Interviewer: The target is the BRCT domain of the Pescadillo homolog from Leishmania major.

Target sequence: KVRELFRGLTFFISREVPAKHFALVINACGGRVATDYVPSNITHVVVDRPALPPGMKKHDQLEYVQPQYIFDCLNARLVLPVTGYRI

Starting antibody Fv: VH: QVQLVQSGAEVKKPGASVKVSCKASGYDIEYEPLNWMRQAPGQGLEWMGWIIPAFDIITYADKFQGRVTFTLDTSISTAYMELSRLRSDDTAVYYCARSELDEDLYTIIIKIWGQGTLVTVSS VL: DVVMTQSPLSLPVTLGQPASISCRSSQSLLFNDGKSYLHWYLQKPGQSPQLLIYLASNRASGVPDRFSGSGSGTDFTLKISRVEAEDVGVYYCMQDLQRPFTFGQGTKLEIK

A model of the two together, with the target as the first chain:
Amino acid sequence: KVRELFRGLTFFISREVPAKHFALVINACGGRVATDYVPSNITHVVVDRPALPPGMKKHDQLEYVQPQYIFDCLNARLVLPVTGYRI
Amino acid sequence: QVQLVQSGAEVKKPGASVKVSCKASGYDIEYEPLNWMRQAPGQGLEWMGWIIPAFDIITYADKFQGRVTFTLDTSISTAYMELSRLRSDDTAVYYCARSELDEDLYTIIIKIWGQGTLVTVSS
Amino acid sequence: DVVMTQSPLSLPVTLGQPASISCRSSQSLLFNDGKSYLHWYLQKPGQSPQLLIYLASNRASGVPDRFSGSGSGTDFTLKISRVEAEDVGVYYCMQDLQRPFTFGQGTKLEIK
Repeated sequence: KVRELFRGLTFFISREVPAKHFALVINACGGRVATDYVPSNITHVVVDRPALPPGMKKHDQLEYVQPQYIFDCLNARLVLPVTGYRI
Repeated sequence: QVQLVQSGAEVKKPGASVKVSCKASGYDIEYEPLNWMRQAPGQGLEWMGWIIPAFDIITYADKFQGRVTFTLDTSISTAYMELSRLRSDDTAVYYCARSELDEDLYTIIIKIWGQGTLVTVSS
Repeated sequence: DVVMTQSPLSLPVTLGQPASISCRSSQSLLFNDGKSYLHWYLQKPGQSPQLLIYLASNRASGVPDRFSGSGSGTDFTLKISRVEAEDVGVYYCMQDLQRPFTFGQGTKLEIK
């Protein structure tokens, strides 16, 4: 169901990503958006660069995805595999 | 400045349908969530669902699923809530309300409310 | 559905005195992002509800600083440090962590 599509998922949106519409879609579909990069509190990191921003340490338990992942999941009405969206 | 102006009071018989309009001004309603709530006389508030037209997102509270439909006419910036198969316990004031994204906390908050539309269902 | 329980349901207060309203949820409203998804609204007589406090403790724009919110998880409090005549109305807590969004029964604040 779209209303629960991102239930249990917490996204951190990197500063270079224009966050407004992504935050709206995430919230509307049952997900949440963290304001701080605290790896124990998030599941996904949205990054629009080929490499992680300076000072952002990669953690194996997190999924680092391109912003398009969010809208593609919405359009498909399901949480897609992250493979093709990973940075 | 954002305003939501709703259609006037209606009196309906059981079994009929009602369509309440909610006209937005000072704001494009396509992107922000628009909620519908109701408040039976002397009682509290009940969330019916919301619509976000730009992303084709519509959520109905389970209690109203199958009886309620949310639509939007962007050409006149007007949202509609239609409730079918009315019963006497559907008598209530119906509100549209716009959520806003708090861009510091990235949280959607219901903030701007229409003036309400009284729907009375009686035989 | 998350059940929101307010107390008291009726709150007569003398002008200038403090007031306190309690809200309890049937499930924790604290999410793993550190936020409690609990909001407070005031419905003045003859008016639509207006937002007072969001995410337990954040005052909405234009809301006087005599209003404050506190609590986390399942137990929340709205406080008015000095009640004024314009504070009369019905106060609702509301949660939007889970669908459907649900409101408390309301607390009617009156000047005695």

Designer: All structures and binding outcomes discussed here are computed predictions, not measurements.

Interviewer: Numbering each chain sequentially, with H: for heavy, L: for light and no prefix for the target, is the interaction likely to be reinforced by L:R99V?

Designer: No, it is predicted to stay about the same. In CDR-L3, L:R99 hydrogen-bonds to the backbone of R3, N27 and A28. Valine gives up those bonds and packs against R3, while H:F55 picks up L24. The new packing may offset the loss. The starting design remains the incumbent, our best so far.

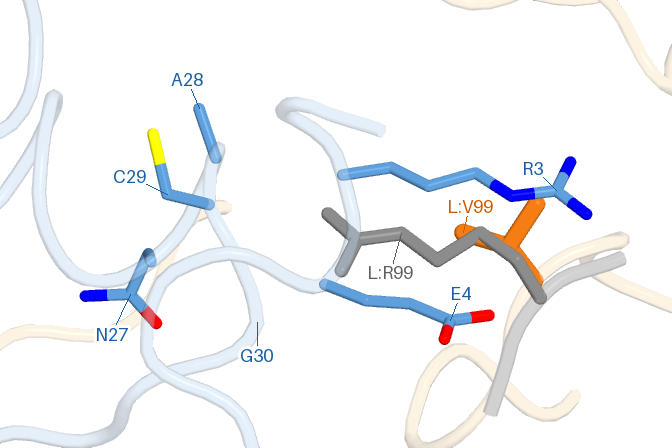
L:R99V near R3, N27 and A28, with the old side chain gray, the new one orange and target residues blue. Only one of the repeated predictions is pictured each time, with dashes for its possible hydrogen bonds; some don't hold up in repeat predictions, and the text doesn't count them.

Interviewer: What happens to binding if we go with L:L97D+L:R99L?

Designer: Predicted binding is roughly unchanged. L:D97 keeps the hydrogen bond to R32, which uses the binder's backbone and so need not depend on leucine. L:L99 trades arginine's hydrogen bonds for packing on R3. The H:D56 salt bridge to R77 and some heavy-chain packing on L24 and A28 also go, at no evident net cost.

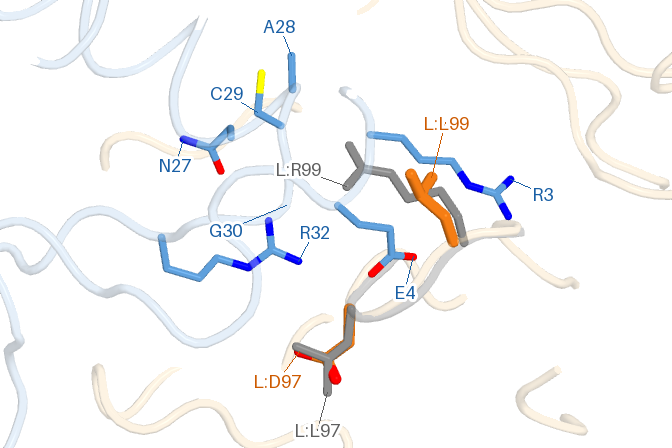
L:L97D+L:R99L with R3, N27, A28 and R32.

Interviewer: Would H:L101Y tighten or loosen the grip on the target?

Designer: Neither, by prediction. Leucine and tyrosine at this CDR-H3 position both rest against the helical residues K20 and A23. Elsewhere H:F55 gains L24, but H:Y106 loses A23 and L:R99 loses its bond to R3. The ring seems to fit without offering an advantage.

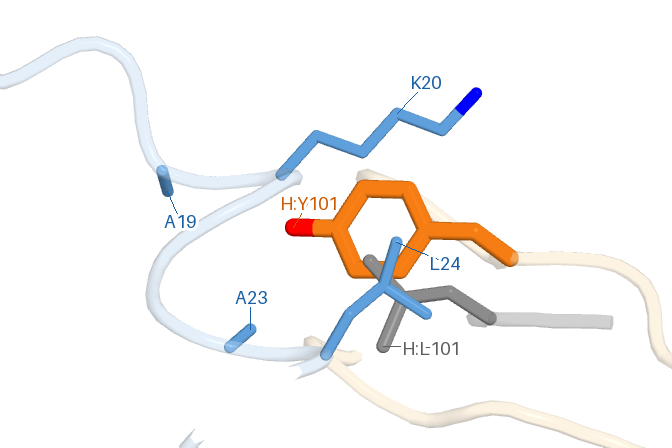
H:L101Y beside K20, A23 and L24.

Interviewer: In your opinion, does H:I108L+L:K35E push affinity up or down?

Designer: Neither direction, the predictions suggest. In CDR-H3, H:L108 covers L24 and N27 as isoleucine does, consistent with their similar size and hydrophobicity. In CDR-L1, glutamate loses lysine's hydrogen bond to the V33 backbone and finds no lasting partner, so that bond looks dispensable here.

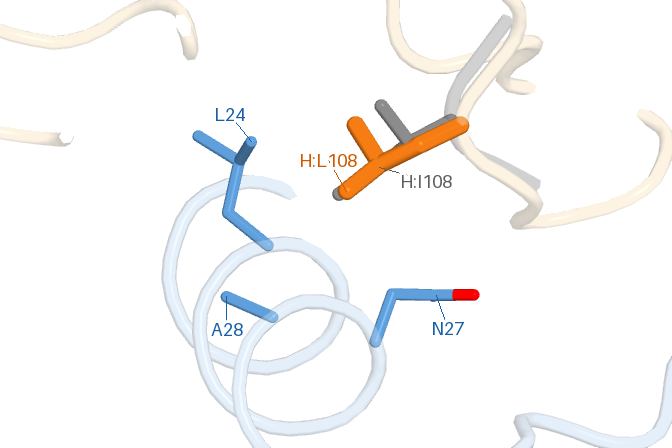
H:I108L beside L24, N27 and A28.

Interviewer: Does H:Y31G leave binding intact?

Designer: Yes, modelled binding is essentially untouched. This CDR-H1 tyrosine lies against H21 of the target, whereas glycine only grazes L24. H:F55, which also covers H21, adds contact with L24, perhaps making the tyrosine expendable.

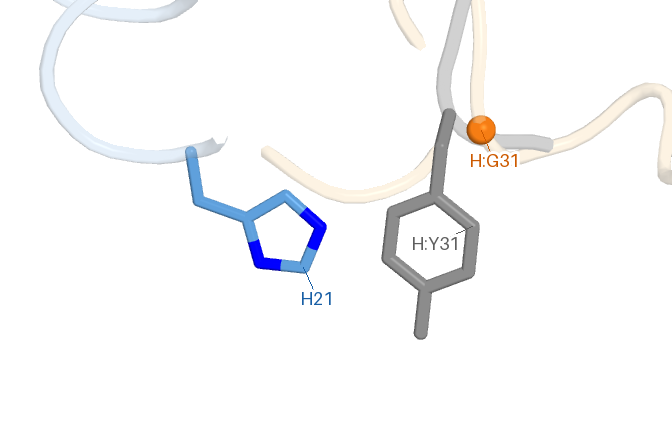
H:Y31G next to target residue H21.

Interviewer: Is the interaction likely to be reinforced by H:L105E+H:T107S?

Designer: No, it is expected to stay much as it is. Before and after, heavy position 105 only skims V33 and T35, and heavy position 107 hardly reaches N27. These CDR-H3 side chains have little direct contact to lose, which may explain the tolerance.

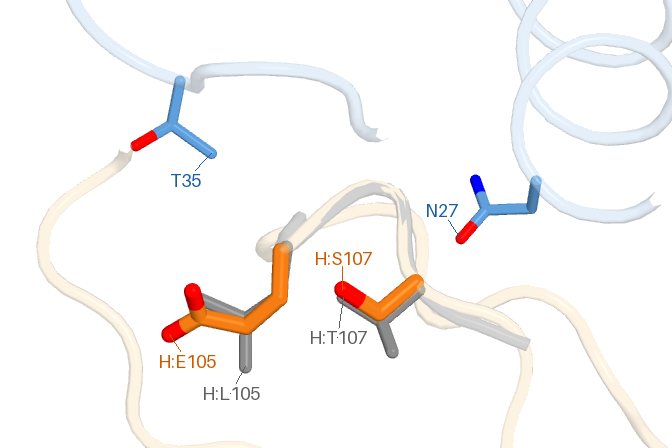
H:L105E+H:T107S with N27 and T35.

Interviewer: What happens to binding with H:D56N?

Designer: Nothing much, in the prediction. The CDR-H2 aspartate forms both a salt bridge and a backbone hydrogen bond with R77. Neutral asparagine keeps only the latter, suggesting that the charge pairing contributes little. The starting design is still the incumbent.

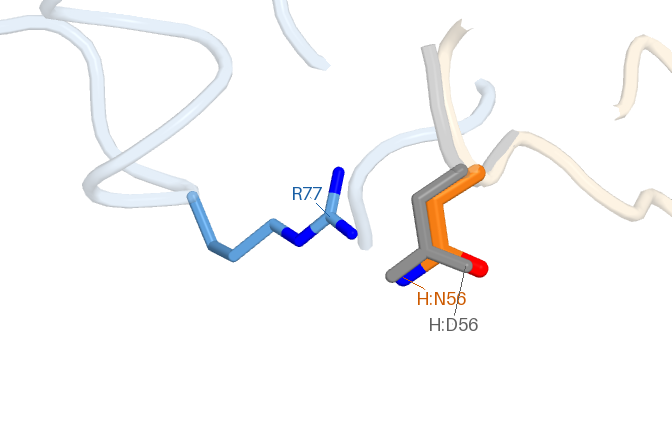
H:D56N beside R77.

Interviewer: Would H:T107I tighten or loosen the grip?

Designer: Tighten it, according to the prediction, and this variant becomes the incumbent. Isoleucine, like threonine, only brushes N27, and L:K35 loses its bond to V33, so the contacts don't explain the gain. A more hydrophobic side chain might support the shape of CDR-H3, but that is conjecture.

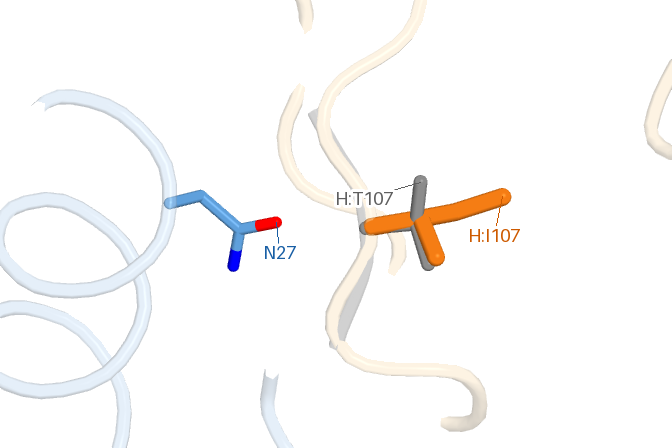
H:T107I near N27.

Interviewer: Do you expect H:I108S+L:R99Y to push affinity up or down?

Designer: Down, as computed, so the incumbent stays. Small, polar serine gives up most of isoleucine's packing on L24 and N27. L:Y99 meets R3 and keeps a bond to the A28 backbone, but lacks arginine's bond to N27. Since light position 99 tolerates other replacements, I suspect the serine, though neither change is isolated.

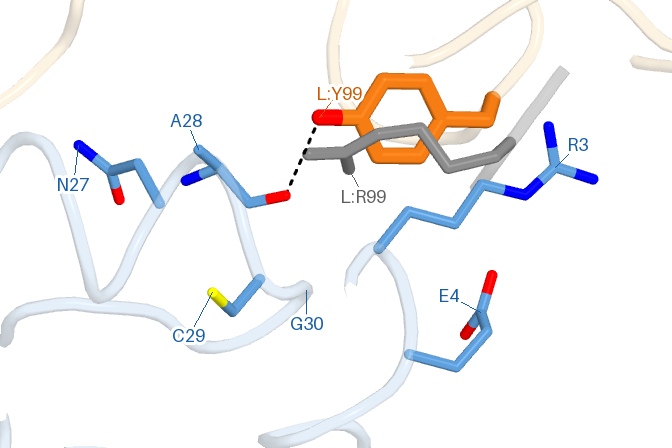
L:R99Y among R3, N27 and A28.

Interviewer: Does H:L101V+H:I108G leave binding intact?

Designer: No, it severely impairs predicted binding. H:V101 keeps K20 and L24 and adds a backbone hydrogen bond to K20, but loses A23. Glycine abandons the packing of H:I108 on L24 and N27. Contacts of H:I57 with V2, H:Y106 with V33 and L:Y37 with R32 also disappear. Shrinking both side chains probably leaves CDR-H3 poorly seated on the helix.

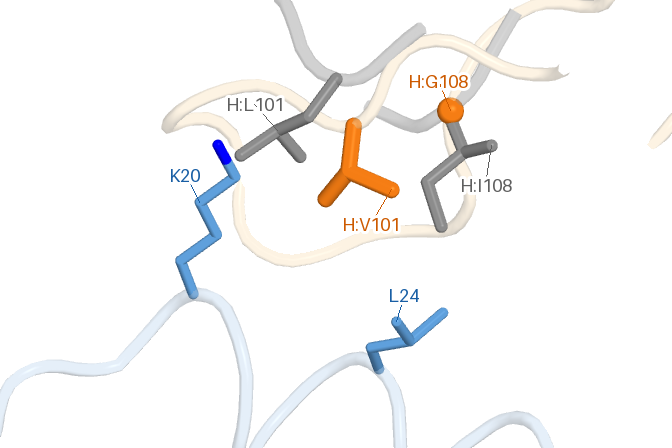
H:L101V+H:I108G near K20 and L24, with the old binder laid onto the new pose.

Interviewer: Is the interaction likely to be reinforced by L:F31S+L:R99F?

Designer: Yes, it is predicted to be reinforced, and both replacements join H:T107I in the incumbent. L:F99 packs against R3, giving up arginine's bonds to the N27 and A28 backbone but also removing a positive charge near R32. Serine in CDR-L1 loses most of the contact L:F31 makes with R32. Meanwhile H:E103 gains a salt bridge to K20, and L:K35 regains V33. Relief of charge repulsion may help, but neither replacement can take sole credit.

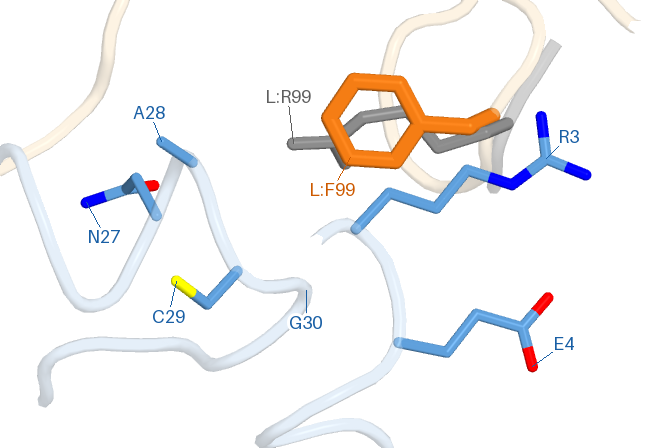
L:R99F among R3, N27 and A28.

Interviewer: What happens if we go with L:D33R+L:F99Y?

Designer: Predicted binding gets much weaker. L:D33 in CDR-L1 only skirts the target, while arginine presses against R32 and A34, plausibly bringing like charges together. L:Y99 keeps R3 and adds a hydrogen bond to the A28 backbone, but contacts with V2, K20 and V33 are lost elsewhere. Either replacement could be responsible, and the extra hydrogen bond does not rescue the pair.

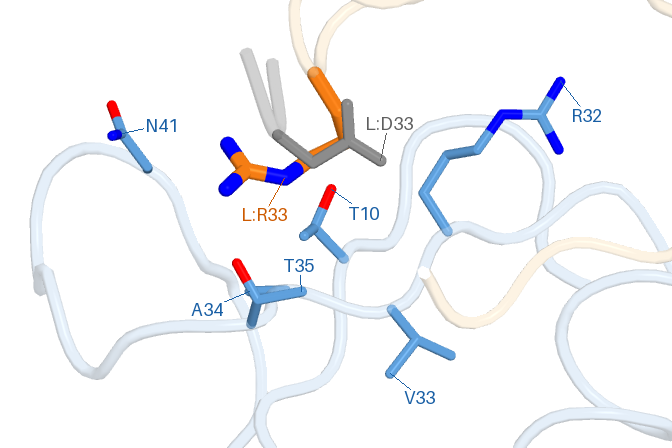
L:D33R near T10, R32, V33 and A34.

Interviewer: Would H:D104E+L:K35R tighten or loosen the grip?

Designer: Neither, as modelled. Both replacements preserve charge and contacts. H:E104 in CDR-H3 stays at the fringe of T35, like the aspartate, and L:R35 takes over lysine's hydrogen bond to the V33 backbone.

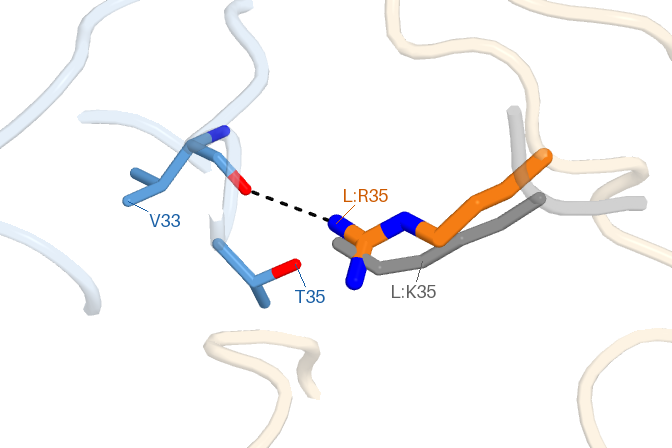
L:K35R beside V33 and T35.

Interviewer: What is your view on L:S31H: affinity up or down?

Designer: Neither direction, it seems from the prediction. Histidine restores packing on R32, which serine scarcely reaches, while the salt bridge between H:E103 and K20 goes. The two effects may cancel, and the incumbent keeps its serine.

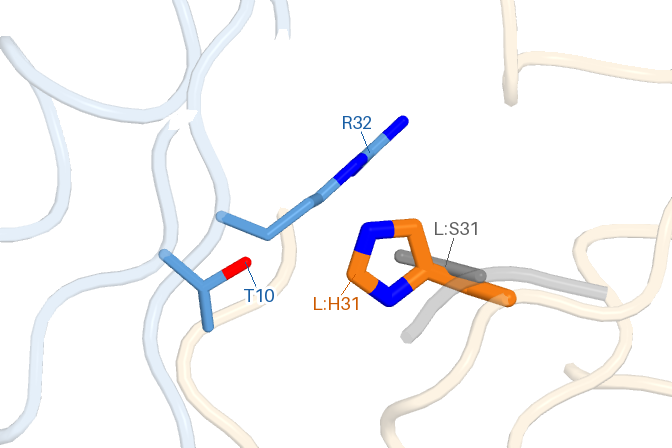
L:S31H with T10 and R32.

Interviewer: Does H:L105Y+L:S31H leave binding intact?

Designer: Yes, and it improves predicted binding, making this variant the incumbent. L:H31 now lies against T10 as well as R32. H:Y105, like leucine, only grazes V33 and T35, and the salt bridges from H:D56 to R77 and H:E103 to K20 are lost. Histidine alone makes no clear difference, so the tyrosine appears to matter, by itself or in combination, although its own contacts don't show how.

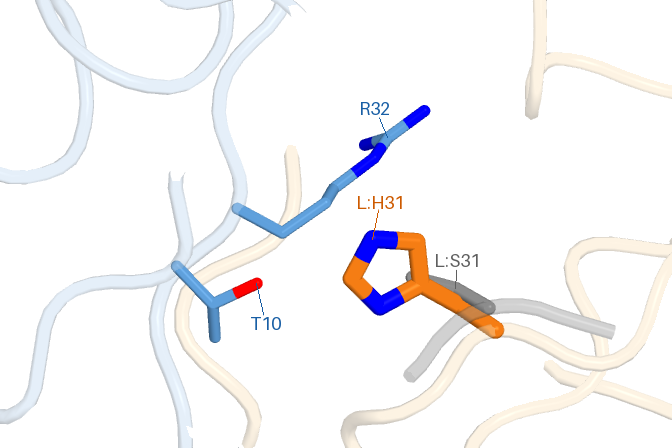
L:S31H beside T10 and R32.

Interviewer: Is the interaction likely to be reinforced by H:Y31D+H:I107Q?

Designer: No, the prediction has it undermined. Aspartate loses tyrosine's packing on target H21 and just brushes L24. Glutamine exchanges a marginal contact with N27 for one with R32. Given that glycine is tolerated at heavy position 31 in the starting design, losing the ring seems an incomplete explanation. The new charge or the removal of the helpful isoleucine may matter more.

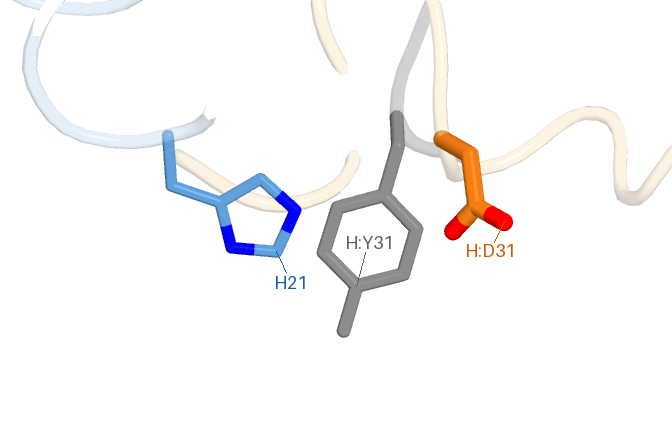
H:Y31D next to target residue H21.

Interviewer: What happens to binding if we choose H:Y106Q?

Designer: It is predicted to get far weaker. This CDR-H3 tyrosine spans A19 and A23 on the helix and V33 in a loop. Glutamine keeps the backbone hydrogen bond to N27, packs on V33 and T35 and bonds to the V33 backbone, but leaves both alanines. L:K35 loses its own bond to V33. Although H:Y105 now reaches A19 and K20, that apparently cannot substitute for the original ring on this nonpolar patch.

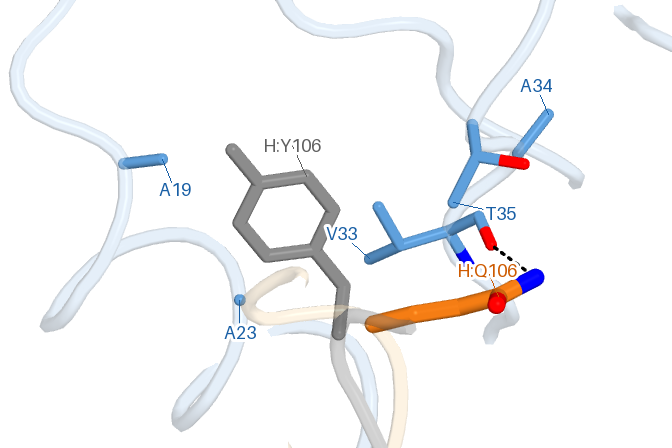
H:Y106Q among A19, A23, V33 and T35.

Interviewer: Would H:Y106H+L:D96I tighten or loosen the grip?

Designer: Loosen it greatly, by prediction. Histidine keeps the backbone bond to N27 and lies on V33 and T35, but it too misses A19 and A23. In CDR-L3, L:I96 loses aspartate's backbone hydrogen bond to R32, and L:K35 again lets go of V33. The resemblance to glutamine suggests that a smaller, more polar ring is insufficient, though L:D96I may share the blame.

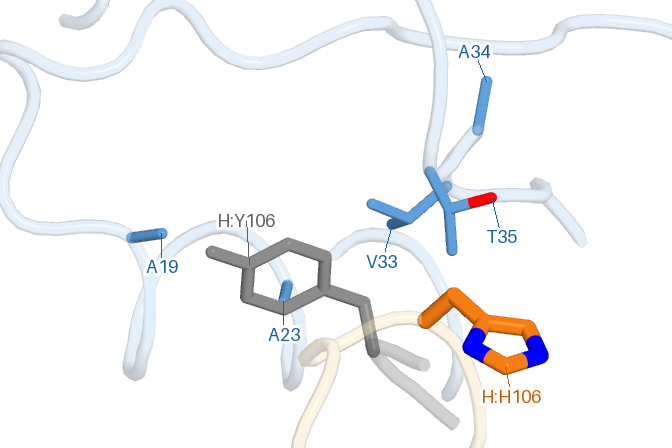
H:Y106H among A19, A23, V33 and T35.

Interviewer: Which design comes out best overall?

Designer: The incumbent carrying H:L105Y+H:T107I+L:F31H+L:R99F relative to the start. It is predicted to bind far better than the starting design, and its interface is modelled with confidence.

Final sequences: VH: QVQLVQSGAEVKKPGASVKVSCKASGYDIEYEPLNWMRQAPGQGLEWMGWIIPAFDIITYADKFQGRVTFTLDTSISTAYMELSRLRSDDTAVYYCARSELDEDYYIIIIKIWGQGTLVTVSS VL: DVVMTQSPLSLPVTLGQPASISCRSSQSLLHNDGKSYLHWYLQKPGQSPQLLIYLASNRASGVPDRFSGSGSGTDFTLKISRVEAEDVGVYYCMQDLQFPFTFGQGTKLEIK

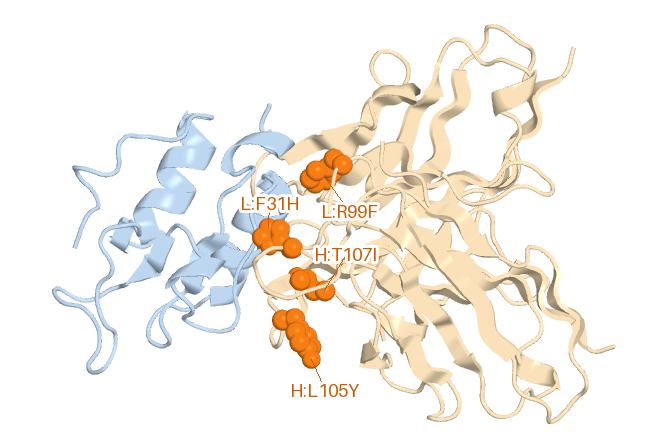
The whole final complex, with the target pale blue, the binder pale orange and side chains that differ from the start as orange spheres.

Interviewer: What does this target want from a binder?

Designer: The predictions favor hydrophobic coverage of the helical surface from A19 to A28. The clearest case is tyrosine at H:Y106, bridging A19, A23 and V33. Beside it, they favor isoleucine or leucine at heavy position 108, and leucine or tyrosine at heavy position 101. H:W50, H:I52, H:F55 and H:I57 extend that coverage, though no variant tests them. Isoleucine at heavy position 107 is favored despite minimal target contact.

On the light chain, the favored combination puts phenylalanine at position 99 against R3, and histidine at position 31 against T10 and R32, the latter together with H:Y105. It also keeps the backbone hydrogen bonds from L:D96 and L:L97 to R32.

The predictions argue against glutamine at heavy position 106. With less certainty, because the changes come in pairs, they also disfavor histidine there, tiny side chains at heavy position 108, arginine at light position 33 and tyrosine at light position 99. Several individual salt bridges and hydrogen bonds look expendable, so the predictions favor preserving the packing on the helix first.